The target is a DUF1905 domain-containing protein from the archaeal order Sulfolobales. Its binding site spans several strands and their adjoining loops, where lysines and arginines lie among hydrophobic side chains.

Target sequence: MMELQQVVIPKITVSKMRKKSGELYYTYLPQSFTAYLEGKKWNVIATVNDKEVPLGPRSPFRHGRNLIITLPLAYKDLWESLLGKEIDLIFLKI

The binder is a nanobody, numbered sequentially along its chain, and starts as: EVQLVESGGGLVQPGGSLRLSCAASGFTIDDGVMGWFRQAPGQEREFVAAIFTDEGVADYSDSAEGRFTISRDNAKNTVYLQMNSLKPEDTGVYFCARVKNYGNYYDADVWGQGTQVTVSS

Computed backbone of the complex, before any changes:
């Protein structure tokens, strides 16, 4: 289970949640990947229109029954432009 | 071992301010959700504030919004709660927690022992 070097998740939707201090961008991760991803930190890369966007190290986190990954606010304008649209994520074993 | 230690509580007059600290050990806070909760005598523990520590985005209870600010210093592995314009109804024991599920802030697996805040003339 923990032996995967790389997990590629295609076609996941960029979402936003509003909190009282600001906005957080994220994607829900498919439940079929939970066993591989949960409980550890990954180097994460988003692929947007065939361009790679490094997100840096981050850990999946529970939101209700789902696992999410946050998208860095350093690219806030990009995520805002992609709301409701699909990206690919690449999770690389640290 | 995983541990949270709160400090900074005390006695303060109405309208005053306090800054609480929560030092974490045994894990890093840098990409999770940390929260502050409080409990008055005879009451259930209630949510005050939470922070996504990676991006610094925070949420608040209605009673805390506008008066309290949660923040973190990932390099010091510490979460803070700045409490301004304190009222007697803010009196209680304040707990730091590691939240495990953002959909329910009360779903926490590590709690500190708490620090007493008393707002009284």
């Amino acid at each position: 289970m923990m032996e995967l070097q790389q997990v590629v998740i295609p076609k996941i939707t960029v979402s936003k949640m509003r909190k009282k201090s600001g906005e957080l961008y994220y994607t829900y991760l498919p439940q079929s990947f939970t066993a591989y991803l949960e409980g550890k930190k990954w180097n994460v890369i988003a692929t947007v229109n065939d361009k790679e966007v490094p997100l840096g190290p981050r850990s999946p986190f529970r939101h209700g029954r789902n696992l999410i990954i946050t998208l860095p606010l350093a690219y806030k304008d990009l995520w805002e432009s992609l709301l409701g649209k699909e990206i690919d994520l690449i999770f690389l074993k640290i | 071992e995983v541990q949270l230690v709160e400090s900074g509580g005390g006695l303060v007059q109405p309208g005053g301010s306090l800054r609480l600290s929560c030092a974490a050990s045994g894990f890093t806070i840098d990409d999770g959700v940390m929260g502050w909760f409080r409990q008055a005598p005879g009451q259930e523990r209630e949510f005050v504030a939470a922070i996504f520590t990676d991006e610094g985005v925070a949420d608040y209870s209605d009673s805390a919004e506008g008066r309290f600010t949660i923040s973190r210093d990932n390099a010091k592995n510490t979460v803070y709660l700045q409490m301004n314009s304190l009222k007697p109804e803010d009196t209680g024991v304040y707990f730091c927690a590691r939240v495990k599920n953002y959909g329910n802030y009360y779903d926490a697996d590590v709690w500190g022992q708490g620090t007493q805040v008393t707002v009284s003339s």

All structures and binding changes here come from a model's assessment of each variant's interface, not from measurement.

In the starting complex, CDR1 aspartates pair with target K41. CDR2 runs along target K19 to L24 and reaches target R58, framework carboxylates meet target K20, and CDR3 lies against target F61 to G64. This design is the first running best.

The CDR2 mutation A58→W is predicted to bind far more weakly. The alanine's backbone hydrogen-bonds to the backbones of target K20 and S21. Tryptophan rests against both residues but loses the bond to K20, and binder D59 loses its salt bridge to target K19. The large ring probably disturbs the close fit of the two chains.

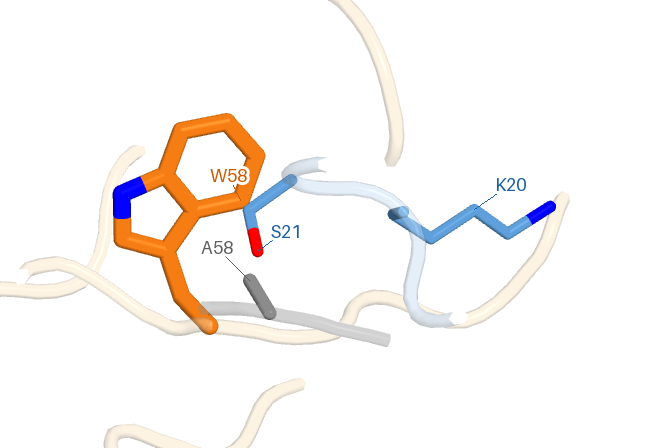
A58→W beside target K20 and S21, with the old side chain gray, the new one orange and target residues blue. In every panel, a dashed line is a polar contact in that particular model; the text follows the consensus of the predictions, so the two can differ.

At the same position, A58→T scores below the running best. Threonine keeps the backbone bonds and adds a hydrogen bond to target S21, yet binder D59 again loses its salt bridge, and binder D54 its bond to target T70. Even modest bulk here seems to shift neighboring contacts.

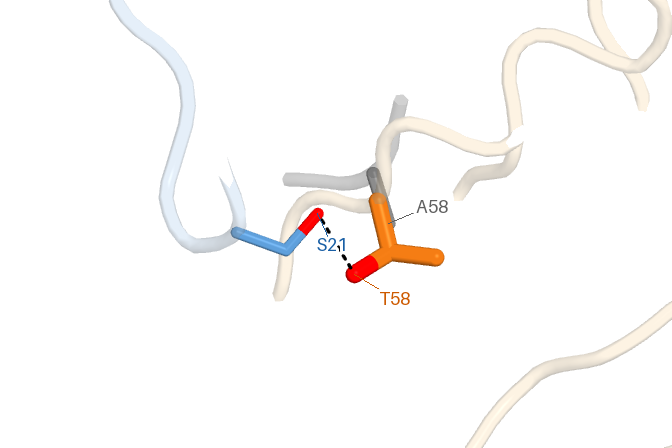
A58→T beside target S21.

Together, F52→L and V57→R in CDR2 are predicted to destabilize the complex greatly. Both original residues lie against target L24, and the valine also touches target K19 and E23. The variant cannot be placed reliably, so its contacts are unknown. Arginine may be unwelcome near that lysine, but either mutation could be responsible.

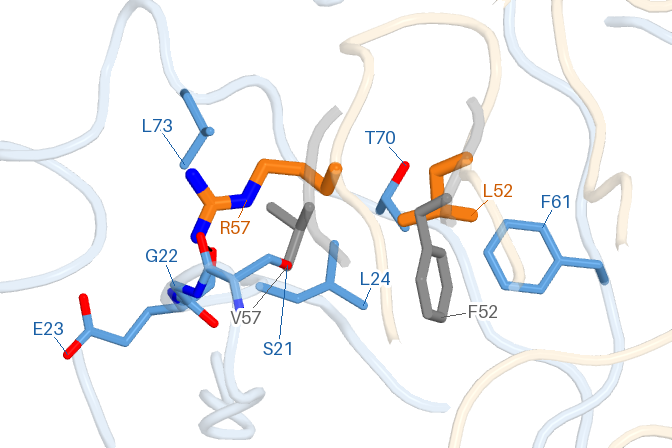
F52→L and V57→R with target residues including E23, L24, F61 and L73.

The design with D59→W in CDR2 scores far below the running best. It gives up a carboxylate that pairs with target K19 for a large neutral ring. The resulting pose is too uncertain to show what the ring does.

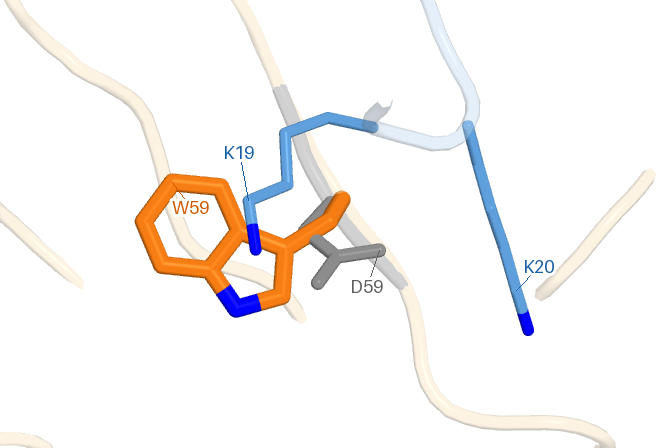
D59→W, laid onto the earlier design's pose, near target K19 and K20.

Combining D54→Q in CDR2 with N101→D in CDR3 is predicted to stabilize the complex. Position 54 trades its salt bridge to target R58 and its bond to target T70 for a hydrogen bond to the backbone of target P57. Aspartate at 101 keeps the asparagine's bond to the backbone of target G64 and sits against target R62 and H63, where a negative charge plausibly fits. Their shares cannot be separated, and both are carried forward.

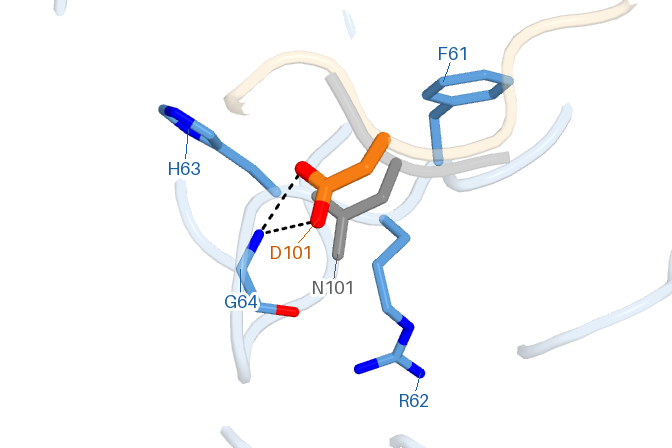
N101→D beside target F61, R62, H63 and G64.

On this new running best, D59→Y is predicted to bind far more weakly. Tyrosine still touches target K19 but lacks the aspartate's hydrogen bond to the backbone of target K20, and binder A58 also loses its bond to that residue. Taken with the tryptophan result, this suggests that aromatic bulk suits position 59 poorly.

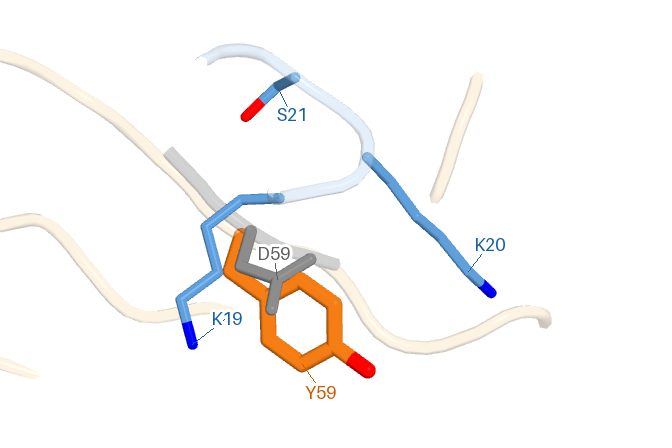
D59→Y beside target K19, K20 and S21.

The CDR3 pair K100→S and D101→W scores far below the running best. Position 100 only grazes the target with either side chain. Tryptophan gives up the bond to target G64 and reaches toward target M17, K19 and I68, while binder Y102 loses contact with target F61. The new packing apparently fails to repay what is displaced.

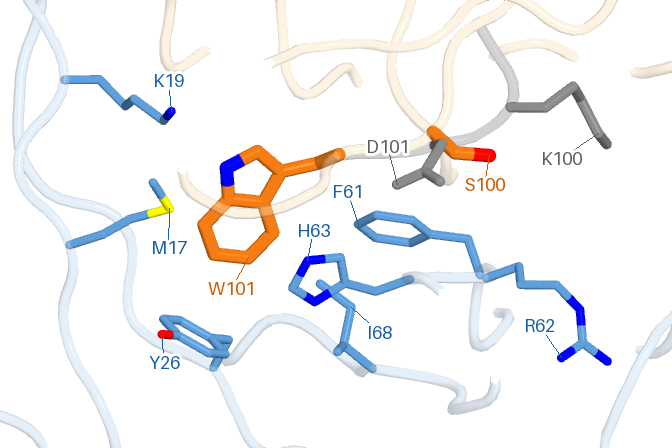
K100→S and D101→W with target residues including M17, K19, R62 and I68.

Also in CDR3, V99→K with K100→G is predicted to destabilize the complex greatly. Both positions remain at the fringe of the interface near target F61, but binder Y102 leaves target T70 and binder Y105 loses a hydrogen bond to target K19. The effect may be indirect, through the loop's shape or flexibility.

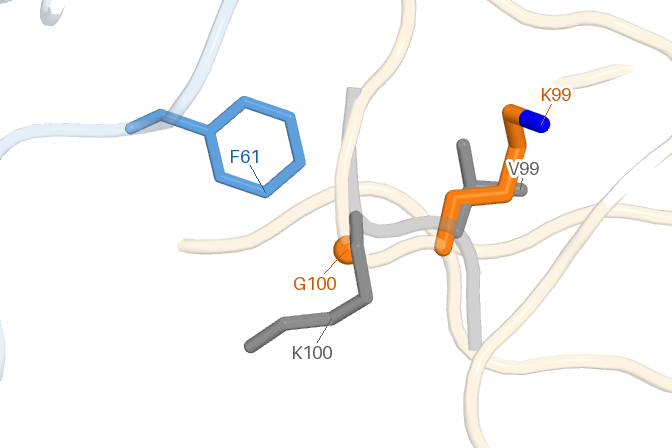
V99→K and K100→G near target F61.

A design carrying K100→L and D101→W is predicted to bind much more weakly. Leucine finds no lasting contact, and tryptophan leaves the aspartate's partners for target M17, K19, F61 and I68. Binder Y102 loses both its contact with target F61 and its backbone bond to target R62, as though crowded by its new neighbor.

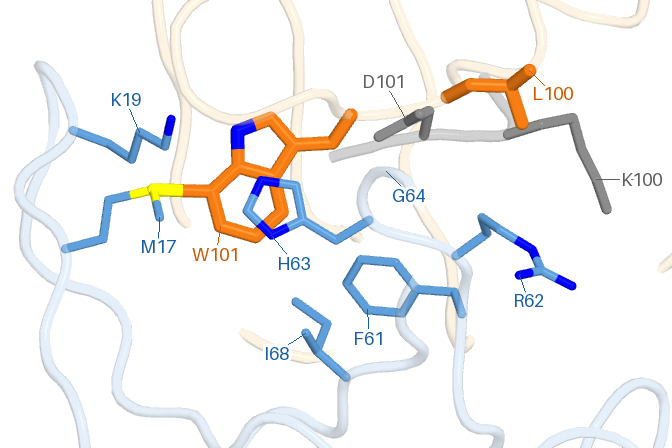
K100→L and D101→W with target residues including M17, K19, F61 and I68.

Pairing D31→R in CDR1 with D101→Y gives a design that scores far below the running best. Binder D31 forms a salt bridge with target K41 and hydrogen bonds with target S59, whereas arginine merely leans on the serine. Tyrosine at 101 bonds to target K19, but binder Y102 again parts from target F61 and R62. Both charge reversal and added bulk may contribute.

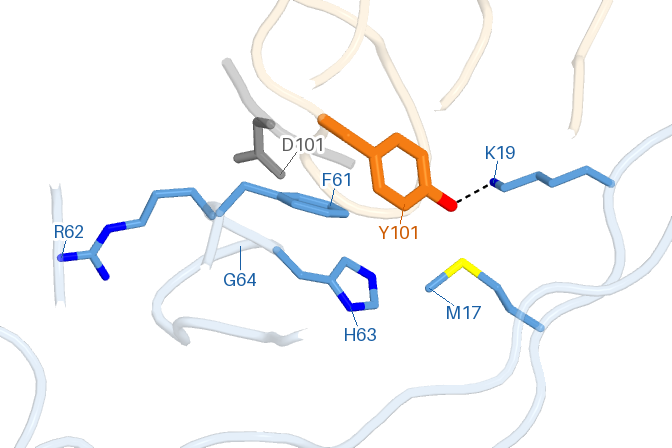
D101→Y with target M17, K19 and F61 to G64.

The reversion Q54→D, made with D101→W, is predicted to destabilize the complex greatly. Aspartate 54 recovers its links to target R58 and T70, while tryptophan once more forfeits the bond to target G64 and binder Y102 comes off target F61. The same pattern with different partner mutations points toward the aromatic at 101, although it is never tested alone.

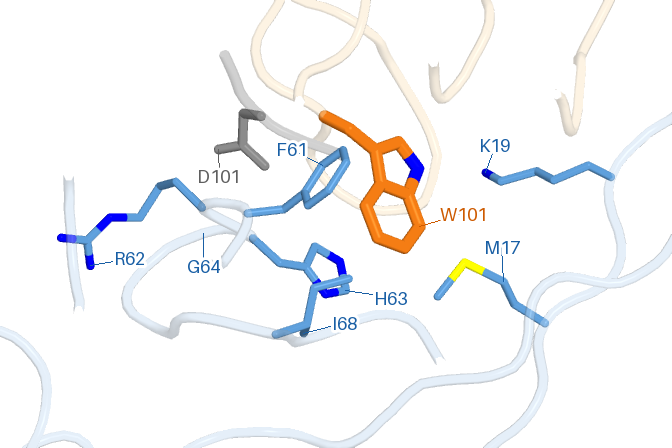
D101→W with target residues including M17, K19, H63 and I68.

With D59→Y and the CDR3 mutation Y102→M, the nanobody is predicted to bind far more weakly. Methionine keeps the backbone bond to target R62 and much of the tyrosine's packing, but binder positions 58 and 59 again lose their bonds to target K20. Since D59→Y is very costly by itself, little can be concluded about methionine.

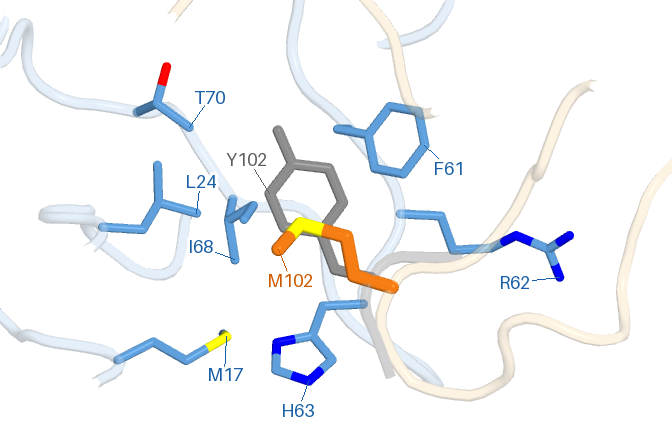
Y102→M among target residues including M17, L24, F61 and I68.

The combination of V57→I and Y102→F is predicted to bind more tightly. Isoleucine retains the valine's contacts with target K19, G22 and L24 and extends to target L73. Phenylalanine keeps the tyrosine's place among target M17, F61, H63, I68 and T70, suggesting that this largely nonpolar patch has no need of a hydroxyl. Binder D101 and D107 also gain salt bridges to target R62. Both mutations join the running best.

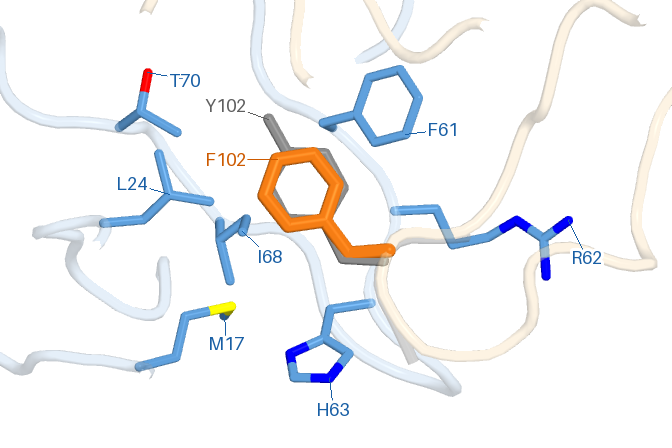
Y102→F among target residues including M17, F61, H63, I68 and T70.

Two reversions, Q54→D and I57→V, score about level with the running best, which is retained. Aspartate exchanges the bond to target P57 for its original links to target R58 and T70, and valine loses touch with target G22 and L73. These effects may be small or may cancel. Either way, N101→D and Y102→F, the only differences from the start in this design, together appear sufficient for the gain so far.

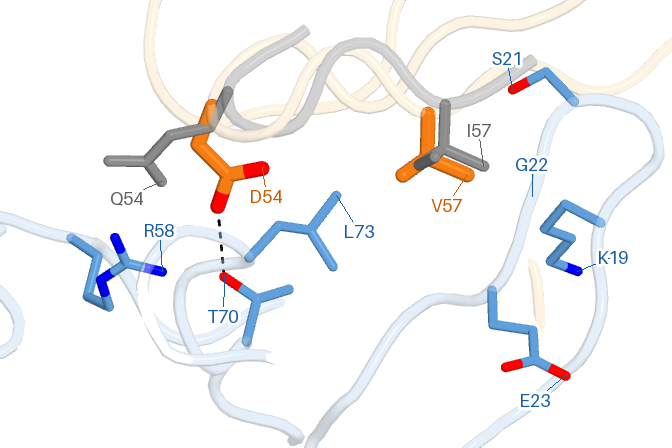
Q54→D and I57→V with target residues including K19, R58, T70 and L73.

Making F52→E alongside Q54→D is predicted to destabilize the complex greatly. Phenylalanine lies against target K19 and L24, whereas glutamate touches only the leucine. Aspartate 54 regains its salt bridge to target R58, but binder F102 slips from target I68 and T70. As Q54→D is tolerated in the preceding design, an unpaired charge beside a hydrophobic residue is the likelier cause.

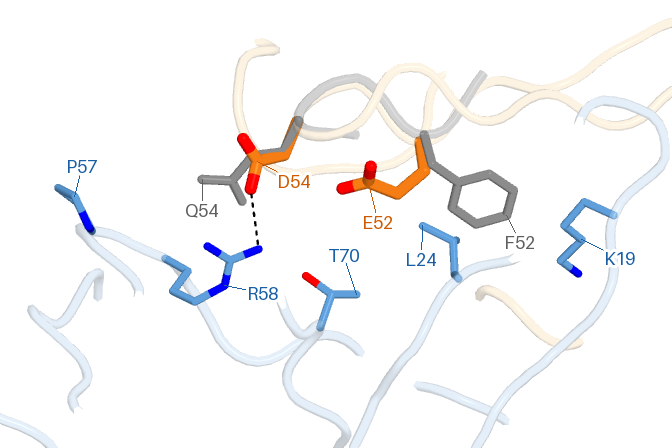
F52→E and Q54→D with target K19, L24, P57, R58 and T70.

The single mutation F52→A scores above the running best and is carried forward. Alanine gives up the ring's packing against target K19 and L24 and only brushes target L24 and F61. Binder F102 now touches target K19 and bonds to it through its backbone, and binder I57 reaches target E23, although binder D101 loses its salt bridge and binder D31 some packing. Removing the ring may let its neighbors settle, but the contacts alone do not explain the net gain.

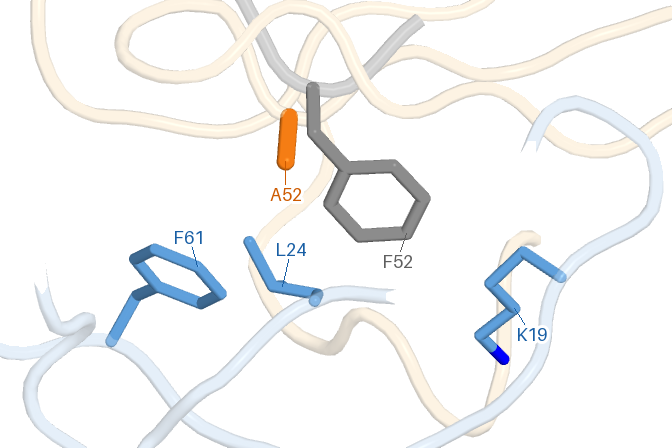
F52→A near target K19, L24 and F61.

The design with T28→R in CDR1 and A58→D is predicted to bind far more weakly. Threonine 28 only skims target K41, and arginine finds no stable partner. Aspartate 58 hydrogen-bonds to target S21, but the backbone-to-backbone pairing with target K20 and S21 is gone, and binder Y60 no longer rests on that lysine. The earlier substitutions at 58 make it the more probable source of the loss.

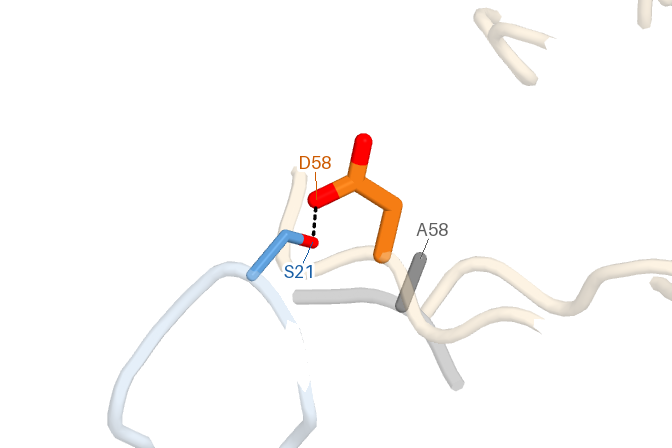
A58→D beside target S21.

The best design overall carries F52→A, D54→Q, V57→I, N101→D and Y102→F. Its interface is modelled with confidence, and it is predicted to bind far more tightly than the start.

Final sequence: EVQLVESGGGLVQPGGSLRLSCAASGFTIDDGVMGWFRQAPGQEREFVAAIATQEGIADYSDSAEGRFTISRDNAKNTVYLQMNSLKPEDTGVYFCARVKDFGNYYDADVWGQGTQVTVSS

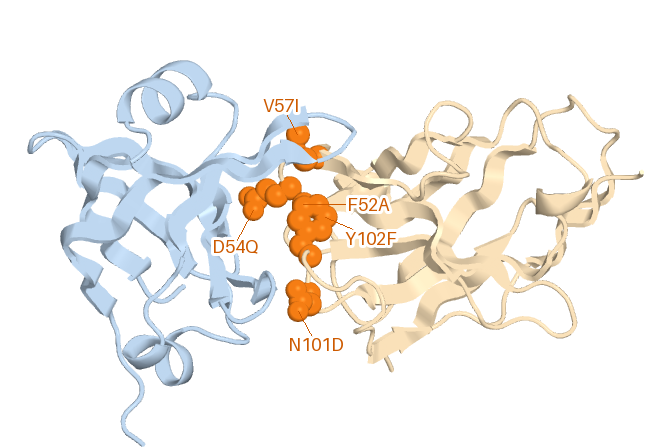
The final complex, with the target pale blue, the binder pale orange and side chains that differ from the start as orange spheres.

The predictions favor a binder that meets this target's basic residues with carboxylates: D30 and D31 at target K41, E55 at target R58, D62 and E65 at target K20, and D101 beside target R62. They favor alanine at binder position 58, where the backbones pair, with aspartate next to it at 59. Hydrophobic packing is best supplied by isoleucine or valine at 57 and phenylalanine at 102, while position 52 does best with a small alanine. They disfavor larger residues at 58 and aromatics at 59. On the less direct evidence of paired mutations, they also argue against aromatics at 101, a negative charge at 52, arginine at 31 or 57, and remodelling CDR3 at 99 and 100.